User: The target is the 23S rRNA methyltransferase RlmJ from Gammaproteobacteria.

Target sequence: RRVAVHQGDGWLLPRAYLPAPEKRAVLLIDPPFEQADELQRCVAALDEAIGRMRQTVVVIWYPIKDERQLKRFYQALERSVAPKLLRAEL

Starting minibinder: SEEERIRAEVLAELAEGRRFFRKGRALALLSYDDYSAEELRRILREAYRLKAAAESGPSVDLSSSSEGPPVIAITADADGRTYFARADPRDDQ

Predicted structure:
């Protein structure tokens, strides 16, 4: 019910905290996108989270800036271990 | 189509949420097989509230979120901190 806030390298979160004792979990990934490799890191975190806990829904917020980078990101999402992908743009 | 309903509920929640990244942002939702469209909308609402609460500081009130799965978040503020959040099992309500 309360939120526990931890400081640390969030990219290590899936391997440090999953699987959770709950039956299902939600992983929200919303980095600042100030680093060049963060889309690649999103896919790696997604794969690790689902590999550790299948009942994990992953939510990724990402910028729509570079068409070539997005194409690679979408291809990587399609090749990921996640069984389904839905994208919603504003 | 269930996927069309899920998309409609996701878009409705994004339109109602406070974090409208007008132009230049999108959401990818993955591994949602076991969730209904209504559950996914509630999950997105809770994820937004959690993210906003974590960005506002350590004092957090999620009392309205008693049912869904724990939300675990990777995010960073302007100082490069990375947050995550889940229900604290020691703080029984």
């Amino acid at each position: 019910r309360r939120v526990a806030v931890h400081q640390g390298d969030g990219w290590l979160l899936p391997r440090a905290y999953l699987p959770a004792p709950e039956k299902r979990a939600v992983l929200l990934i919303d980095p600042p996108f100030e680093q060049a490799d963060e889309l690649q890191r999103c896919v790696a975190a997604l794969d690790e989270a689902i590999g550790r806990m299948r009942q994990t829904v992953v939510v990724i917020w990402y910028p729509i800036k570079d068409e070539r980078q997005l194409k690679r990101f979408y291809q990587a999402l399609e090749r990921s271990v996640a069984p389904k992908l839905l994208r919603a743009e504003l | 189509s269930e996927e069309e309903r899920i998309r409609a509920e996701v878009l409705a929640e994004l339109a109602e949420g406070r974090r409208f990244f007008r132009k230049g942002r999108a959401l990818a939702l993955l591994s949602y097989d076991d969730y209904s469209a209504e559950e996914l909308r509630r999950i997105l609402r809770e994820a937004y509230r959690l993210k906003a609460a974590a960005e506002s500081g350590p004092s957090v009130d999620l009392s309205s979120s008693s049912e869904g799965p724990p939300v675990i978040a990777i995010t960073a503020d302007a100082d490069g901190r990375t947050y995550f959040a889940r229900a604290d099992p020691r703080d029984d309500q």

Reply: All structures and binding outcomes here are computed, not measured.

User: Binder Ile74 touches target Gly10, Leu13, Leu27 and Ile29, Phe84 touches target His6, Leu13 and Tyr17, and Arg86 pairs with target Ala4's backbone. What does I74L/F84Y/R86V do?

Reply: Predicted affinity is essentially unchanged, so the starting design remains the current lead. Leu74 trades several contacts for target Trp11, Tyr84 hydrogen-bonds to His6's backbone, and Val86 takes over the Tyr17 contact. Gains and losses may cancel.

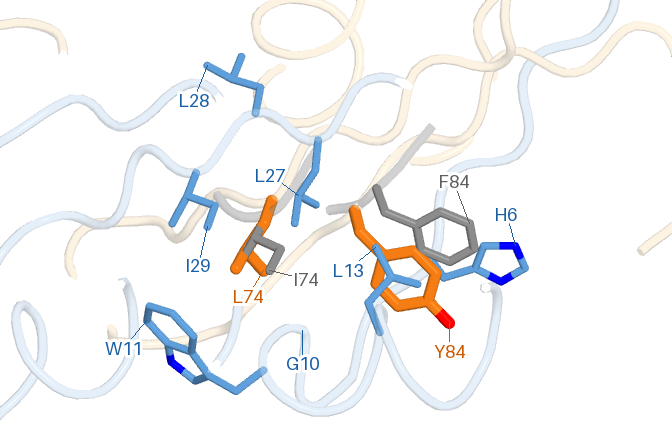
F84Y and I74L, with old side chains gray, new ones orange, and target residues including His6, Trp11 and Leu13 blue. In every panel, a dashed line is a polar contact in that particular model; the description keeps to bonds found in a majority of the models.

User: What about G24W/Y32N/Y35H? Gly24 pairs with target Ile64, Tyr32 lies along target Lys84 to Leu86, and Tyr35 contacts target Arg24, Gln55 and Val57.

Reply: Computed binding goes down. Trp24 keeps the backbone bond, but Asn32 touches only target Pro83, and His35 only Val57. Losing the tyrosines' broad surfaces may be responsible, though no mutation is isolated.

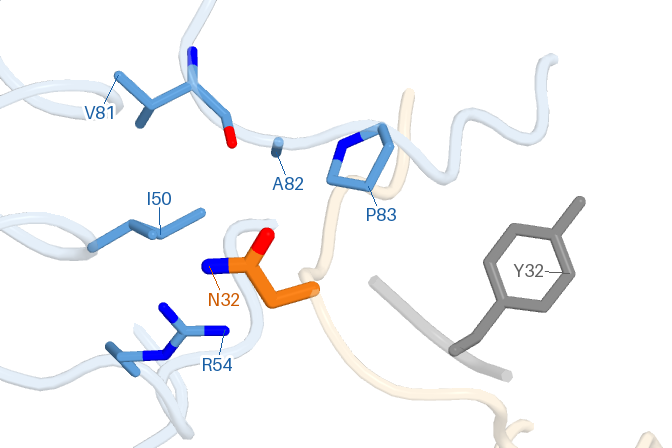
Y32N near target Ile50, Arg54 and Pro83, with the old binder overlaid on the new pose.

User: And T82D? Thr82 only grazes target Gln7, Gly8 and Gly10.

Reply: Computed binding holds level, and the mutation is not kept. Asp82 finds no lasting contact, suggesting the position contributes little here.

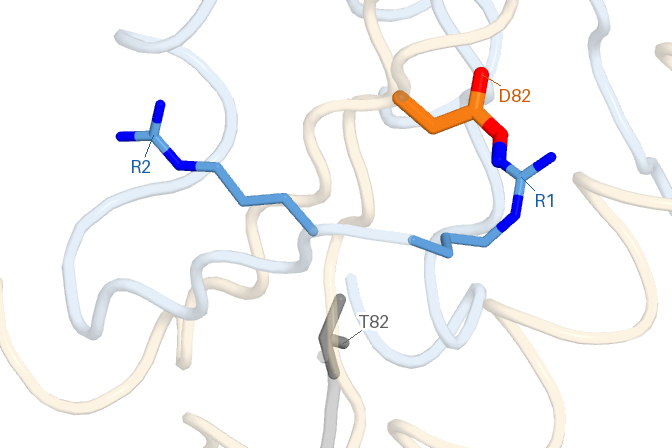
T82D with target Arg1 and Arg2, the old binder overlaid on the new pose.

User: How does K23S/L30D/S31A fare? Lys23 has no stable partner, Leu30 nestles among target Leu46, Val58, Ile60, Leu77, Ala82 and Leu85, and Ser31 contacts target Ile50, Thr56 and Lys84.

Reply: This variant is predicted to impair binding. Ser23 stays unengaged, Asp30 retains only Val58, and Ala31 loses the serine's hydrogen bonds. Putting a charge in a hydrophobic pocket is a likely cost.

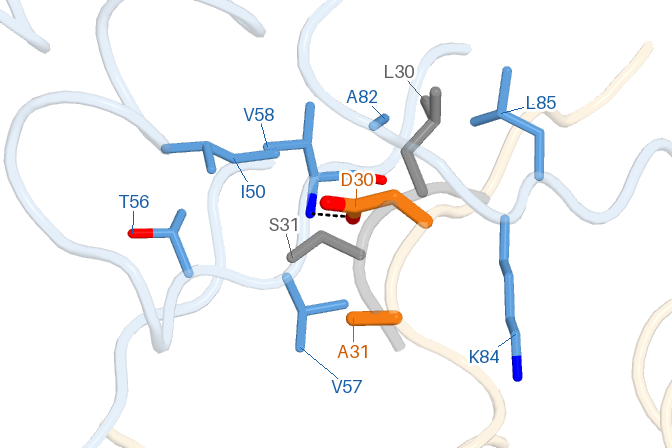
L30D and S31A near target Ile50, Thr56, Val58 and Leu85.

User: Binder Pro70 rests against target Glu22 and Ala25 and pairs with Val26. What does P70I do?

Reply: Predicted affinity increases, making this the current lead. Ile70 adds packing with target Ala20 and a backbone bond to target Arg24. Unlike proline, isoleucine has a backbone NH to donate, which probably extends the strand pairing.

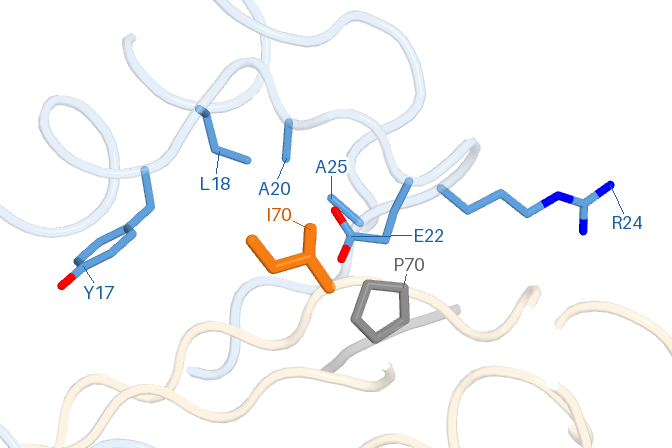
P70I beside target Ala20, Glu22, Arg24 and Ala25.

User: What about L14M? Leu14, in the binder's first helix, touches target Trp61.

Reply: It is predicted to boost binding and is carried forward. Met14 still meets Trp61, perhaps fitting the ring better through its flexibility. Elsewhere, binder Ala53 and Asp91 reach target Val3 and Arg1.

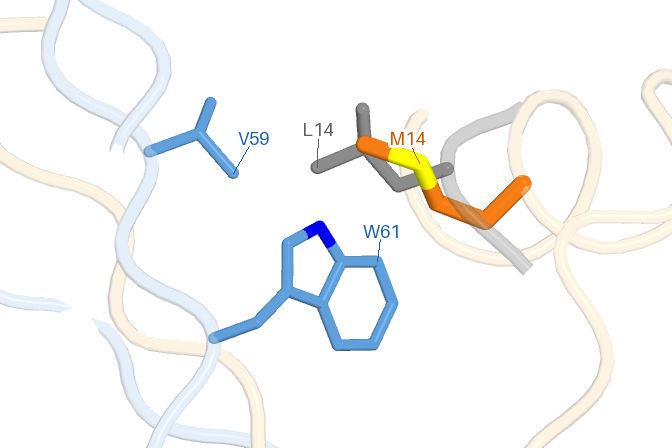
L14M beside target Val59 and Trp61.

User: And F84Y alone? Phe84, on the binder's third strand, contacts target His6, Leu13 and Tyr17.

Reply: Predicted affinity decreases. Tyr84 additionally touches target Gly8 and Gly10, but binder Arg22 loses its salt bridge to target Asp30. The hydroxyl may suit this largely nonpolar patch poorly.

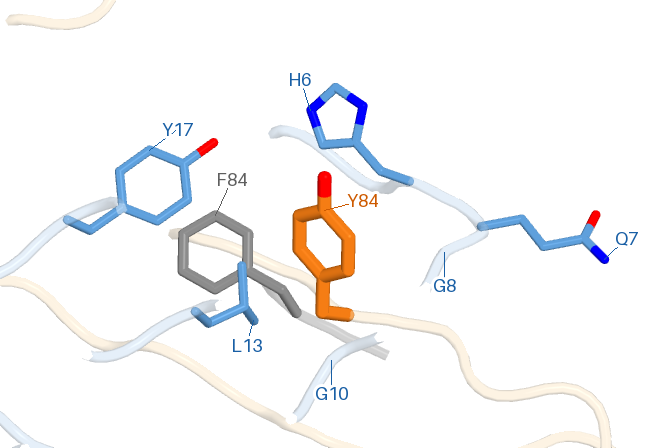
F84Y near target His6, Leu13 and Tyr17, with the old binder overlaid on the new pose.

User: What happens with L30V/Y32S/V60A? Leu30 fills its hydrophobic pocket, Tyr32 covers target Lys84 to Leu86, and Val60 skims target Arg1.

Reply: Computed binding goes down sharply. Val30 packs against only target Leu46 and Ala82, while Ser32 and Ala60 hardly reach the target. Shrinking two nearby anchors probably leaves this surface underfilled, though their effects cannot be separated.

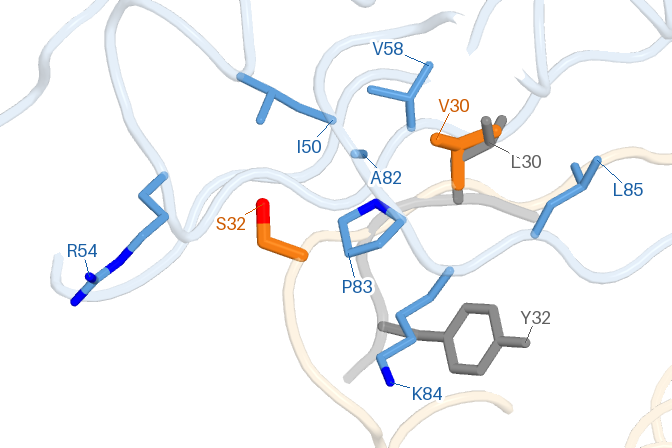
L30V and Y32S near target Val58, Ala82, Lys84 and Leu85.

User: Binder loop residue Pro69 touches target Arg24 and Val26. What about P69V?

Reply: The mutation is predicted to destabilize the complex. Val69 keeps only Arg24. Proline's rigidity may help position the loop leading into the second strand.

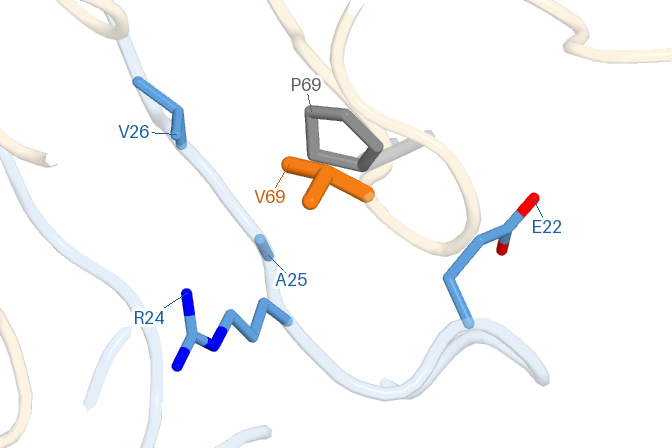
P69V beside target Glu22, Arg24, Ala25 and Val26.

User: And L50M/A73L/D88I? Leu50 and Ala73 just brush target Val3 and Leu28, respectively, while Asp88 pairs with target Arg2.

Reply: This variant is predicted to improve binding and becomes the current lead. Leu73 packs among target Leu13, Pro14, Leu18 and Leu27 and takes over binder Ile72's backbone bonds to target Val26 and Leu28, suggesting the strand slides by one residue. Ile88 adds target Ala4, and Met50 stays peripheral. Burying Leu73 plausibly helps, but the gain belongs to the combination.

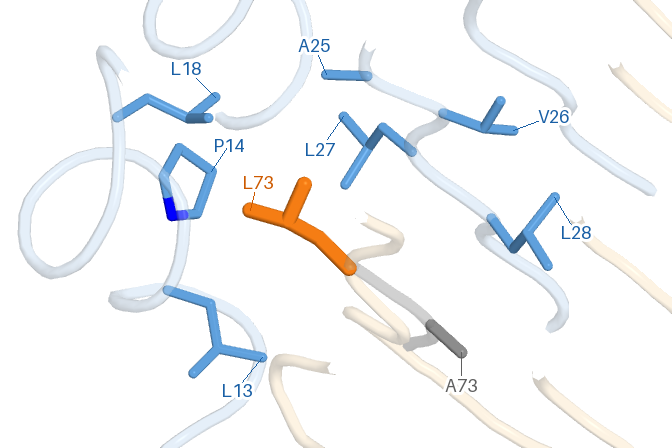
A73L among target Leu13, Pro14, Leu18 and Leu27.

User: Binder Ile72 now only grazes target Val26. What does I72L do?

Reply: It is predicted to diminish binding. Leu72 reaches target Leu13, Tyr17 and Leu18 and pairs with Val26 and Leu28. Those are binder Leu73's backbone partners, so the strand may slip back into a less favorable alignment.

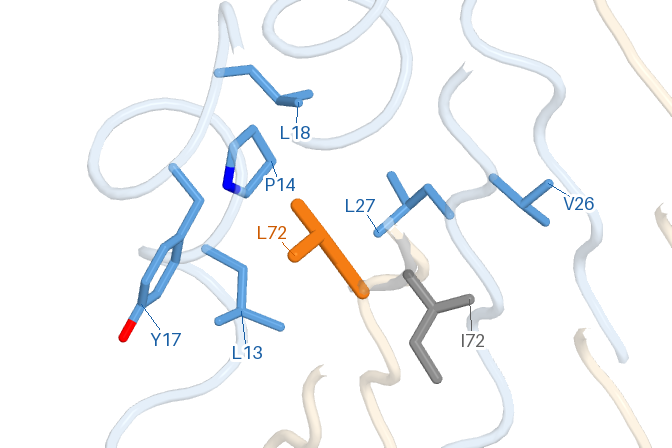
I72L near target Leu13, Tyr17, Leu18 and Val26.

User: How about L62V? Leu62, in a binder loop, lies against target Arg1 and Arg2.

Reply: Computed binding goes down. Val62 packs against target Val3 instead, and binder Glu46 loses its salt bridge to Arg1. The shorter side chain may hold this end of the target less well.

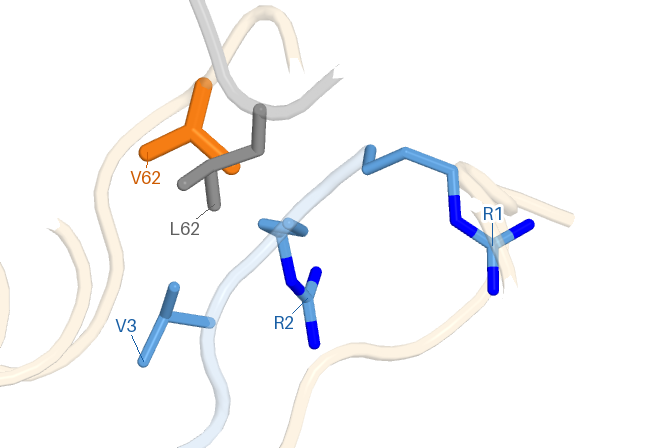
L62V beside target Arg1, Arg2 and Val3.

User: Ala28, on the binder's first strand, pairs with target Ile60 and touches Tyr62. What about A28L?

Reply: Predicted affinity decreases. Leu28 loses both interactions, probably because its bulk pushes the strands apart.

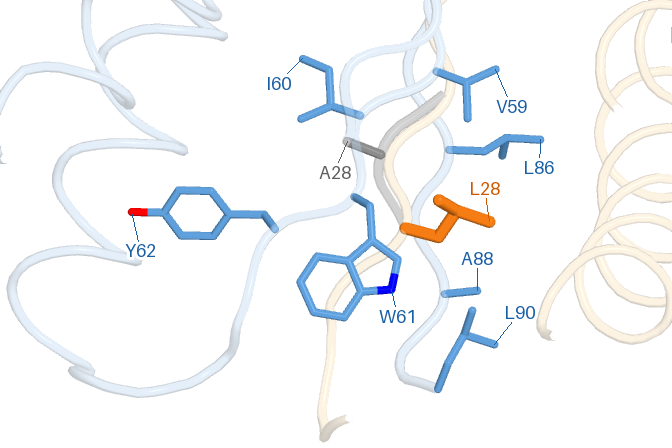
A28L near target Val59, Ile60, Tyr62 and Leu86.

User: And P58R? Pro58 sits in a binder loop without lasting target contact.

Reply: It is predicted to impair binding severely. Arg58 has no stable partner either, and scattered changes elsewhere do not explain so large a drop. Proline may be supporting the loop's shape.

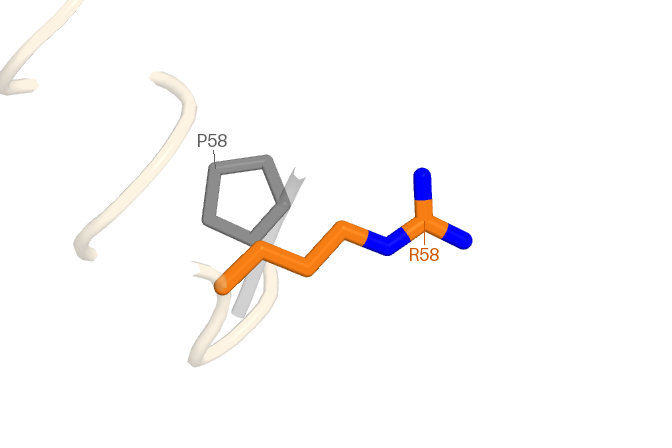
P58R, with no target residue close enough to be drawn.

User: Binder Leu27 touches target Val59 and Trp61 and pairs with Ala88. What does L27G do?

Reply: This is predicted to destabilize the complex. Gly27 loses that packing and pairs with target Tyr62 in place of binder Ala26. The leucine side chain likely keeps the strand aligned.

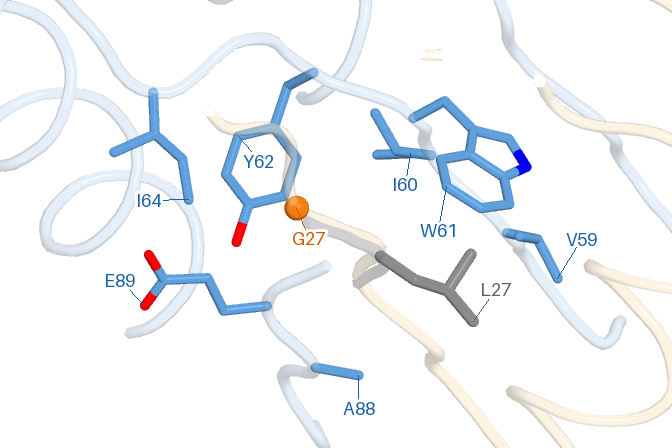
L27G near target Val59, Trp61, Tyr62 and Ala88.

User: What about K51R/P69V/F84Y? Lys51 skims target Leu28, Pro69 touches target Glu22, and Phe84 contacts target His6 and Tyr17.

Reply: Predicted affinity decreases steeply. Arg51 forms a salt bridge to target Asp30 while binder Arg22 loses its own, Val69 shifts to target Arg24 and Ala25, and Tyr84 loses the backbone bond to His6. P69V and F84Y are each unfavorable alone, so their costs may add.

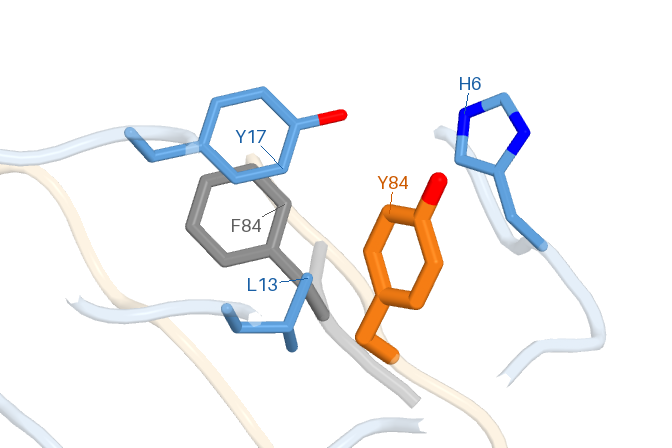
F84Y beside target His6, Leu13 and Tyr17, with the old binder overlaid on the new pose.

User: Which design is best overall?

Reply: The current lead, carrying L14M/L50M/P70I/A73L/D88I, is predicted to bind far better than the start.

Its sequence: SEEERIRAEVLAEMAEGRRFFRKGRALALLSYDDYSAEELRRILREAYRMKAAAESGPSVDLSSSSEGPIVILITADADGRTYFARAIPRDDQ

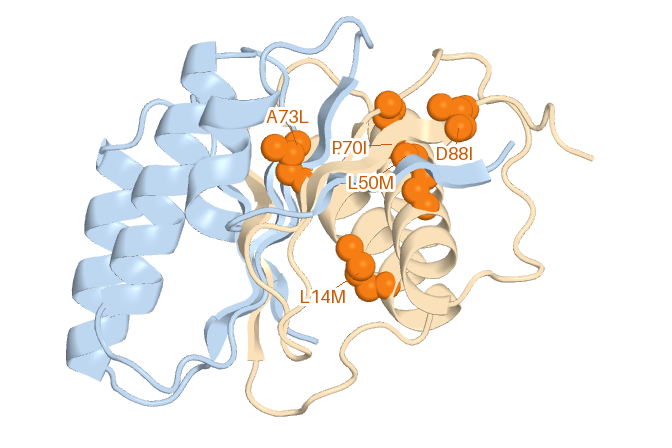
The final complex, with the target pale blue, the binder pale orange and the mutated side chains as orange spheres.

User: What does this target want from a binder?

Reply: The predictions favor binder strands that pair with the target's backbone and anchor themselves with well-fitted hydrophobic side chains. Along the first strand, that means Leu27 against target Val59 and Trp61, a small Ala28, and Leu30 in the pocket around target Leu46 and Leu77, probably supported by binder Tyr32 just beyond. Binder Met14 is preferred to leucine against Trp61.

Around the second strand, they favor isoleucine over proline at binder position 70 and, as part of L50M/A73L/D88I, a leucine reaching target Leu13, Leu18 and Leu27. On the third, Phe84 suits target His6 and Tyr17.

In the binder, they argue against charge or a smaller side chain at 30, glycine at 27, bulk at 28, valine at 62, leucine at 72 and tyrosine at 84. They also favor keeping the loop prolines at 58 and 69, even though these make little or no contact with the target.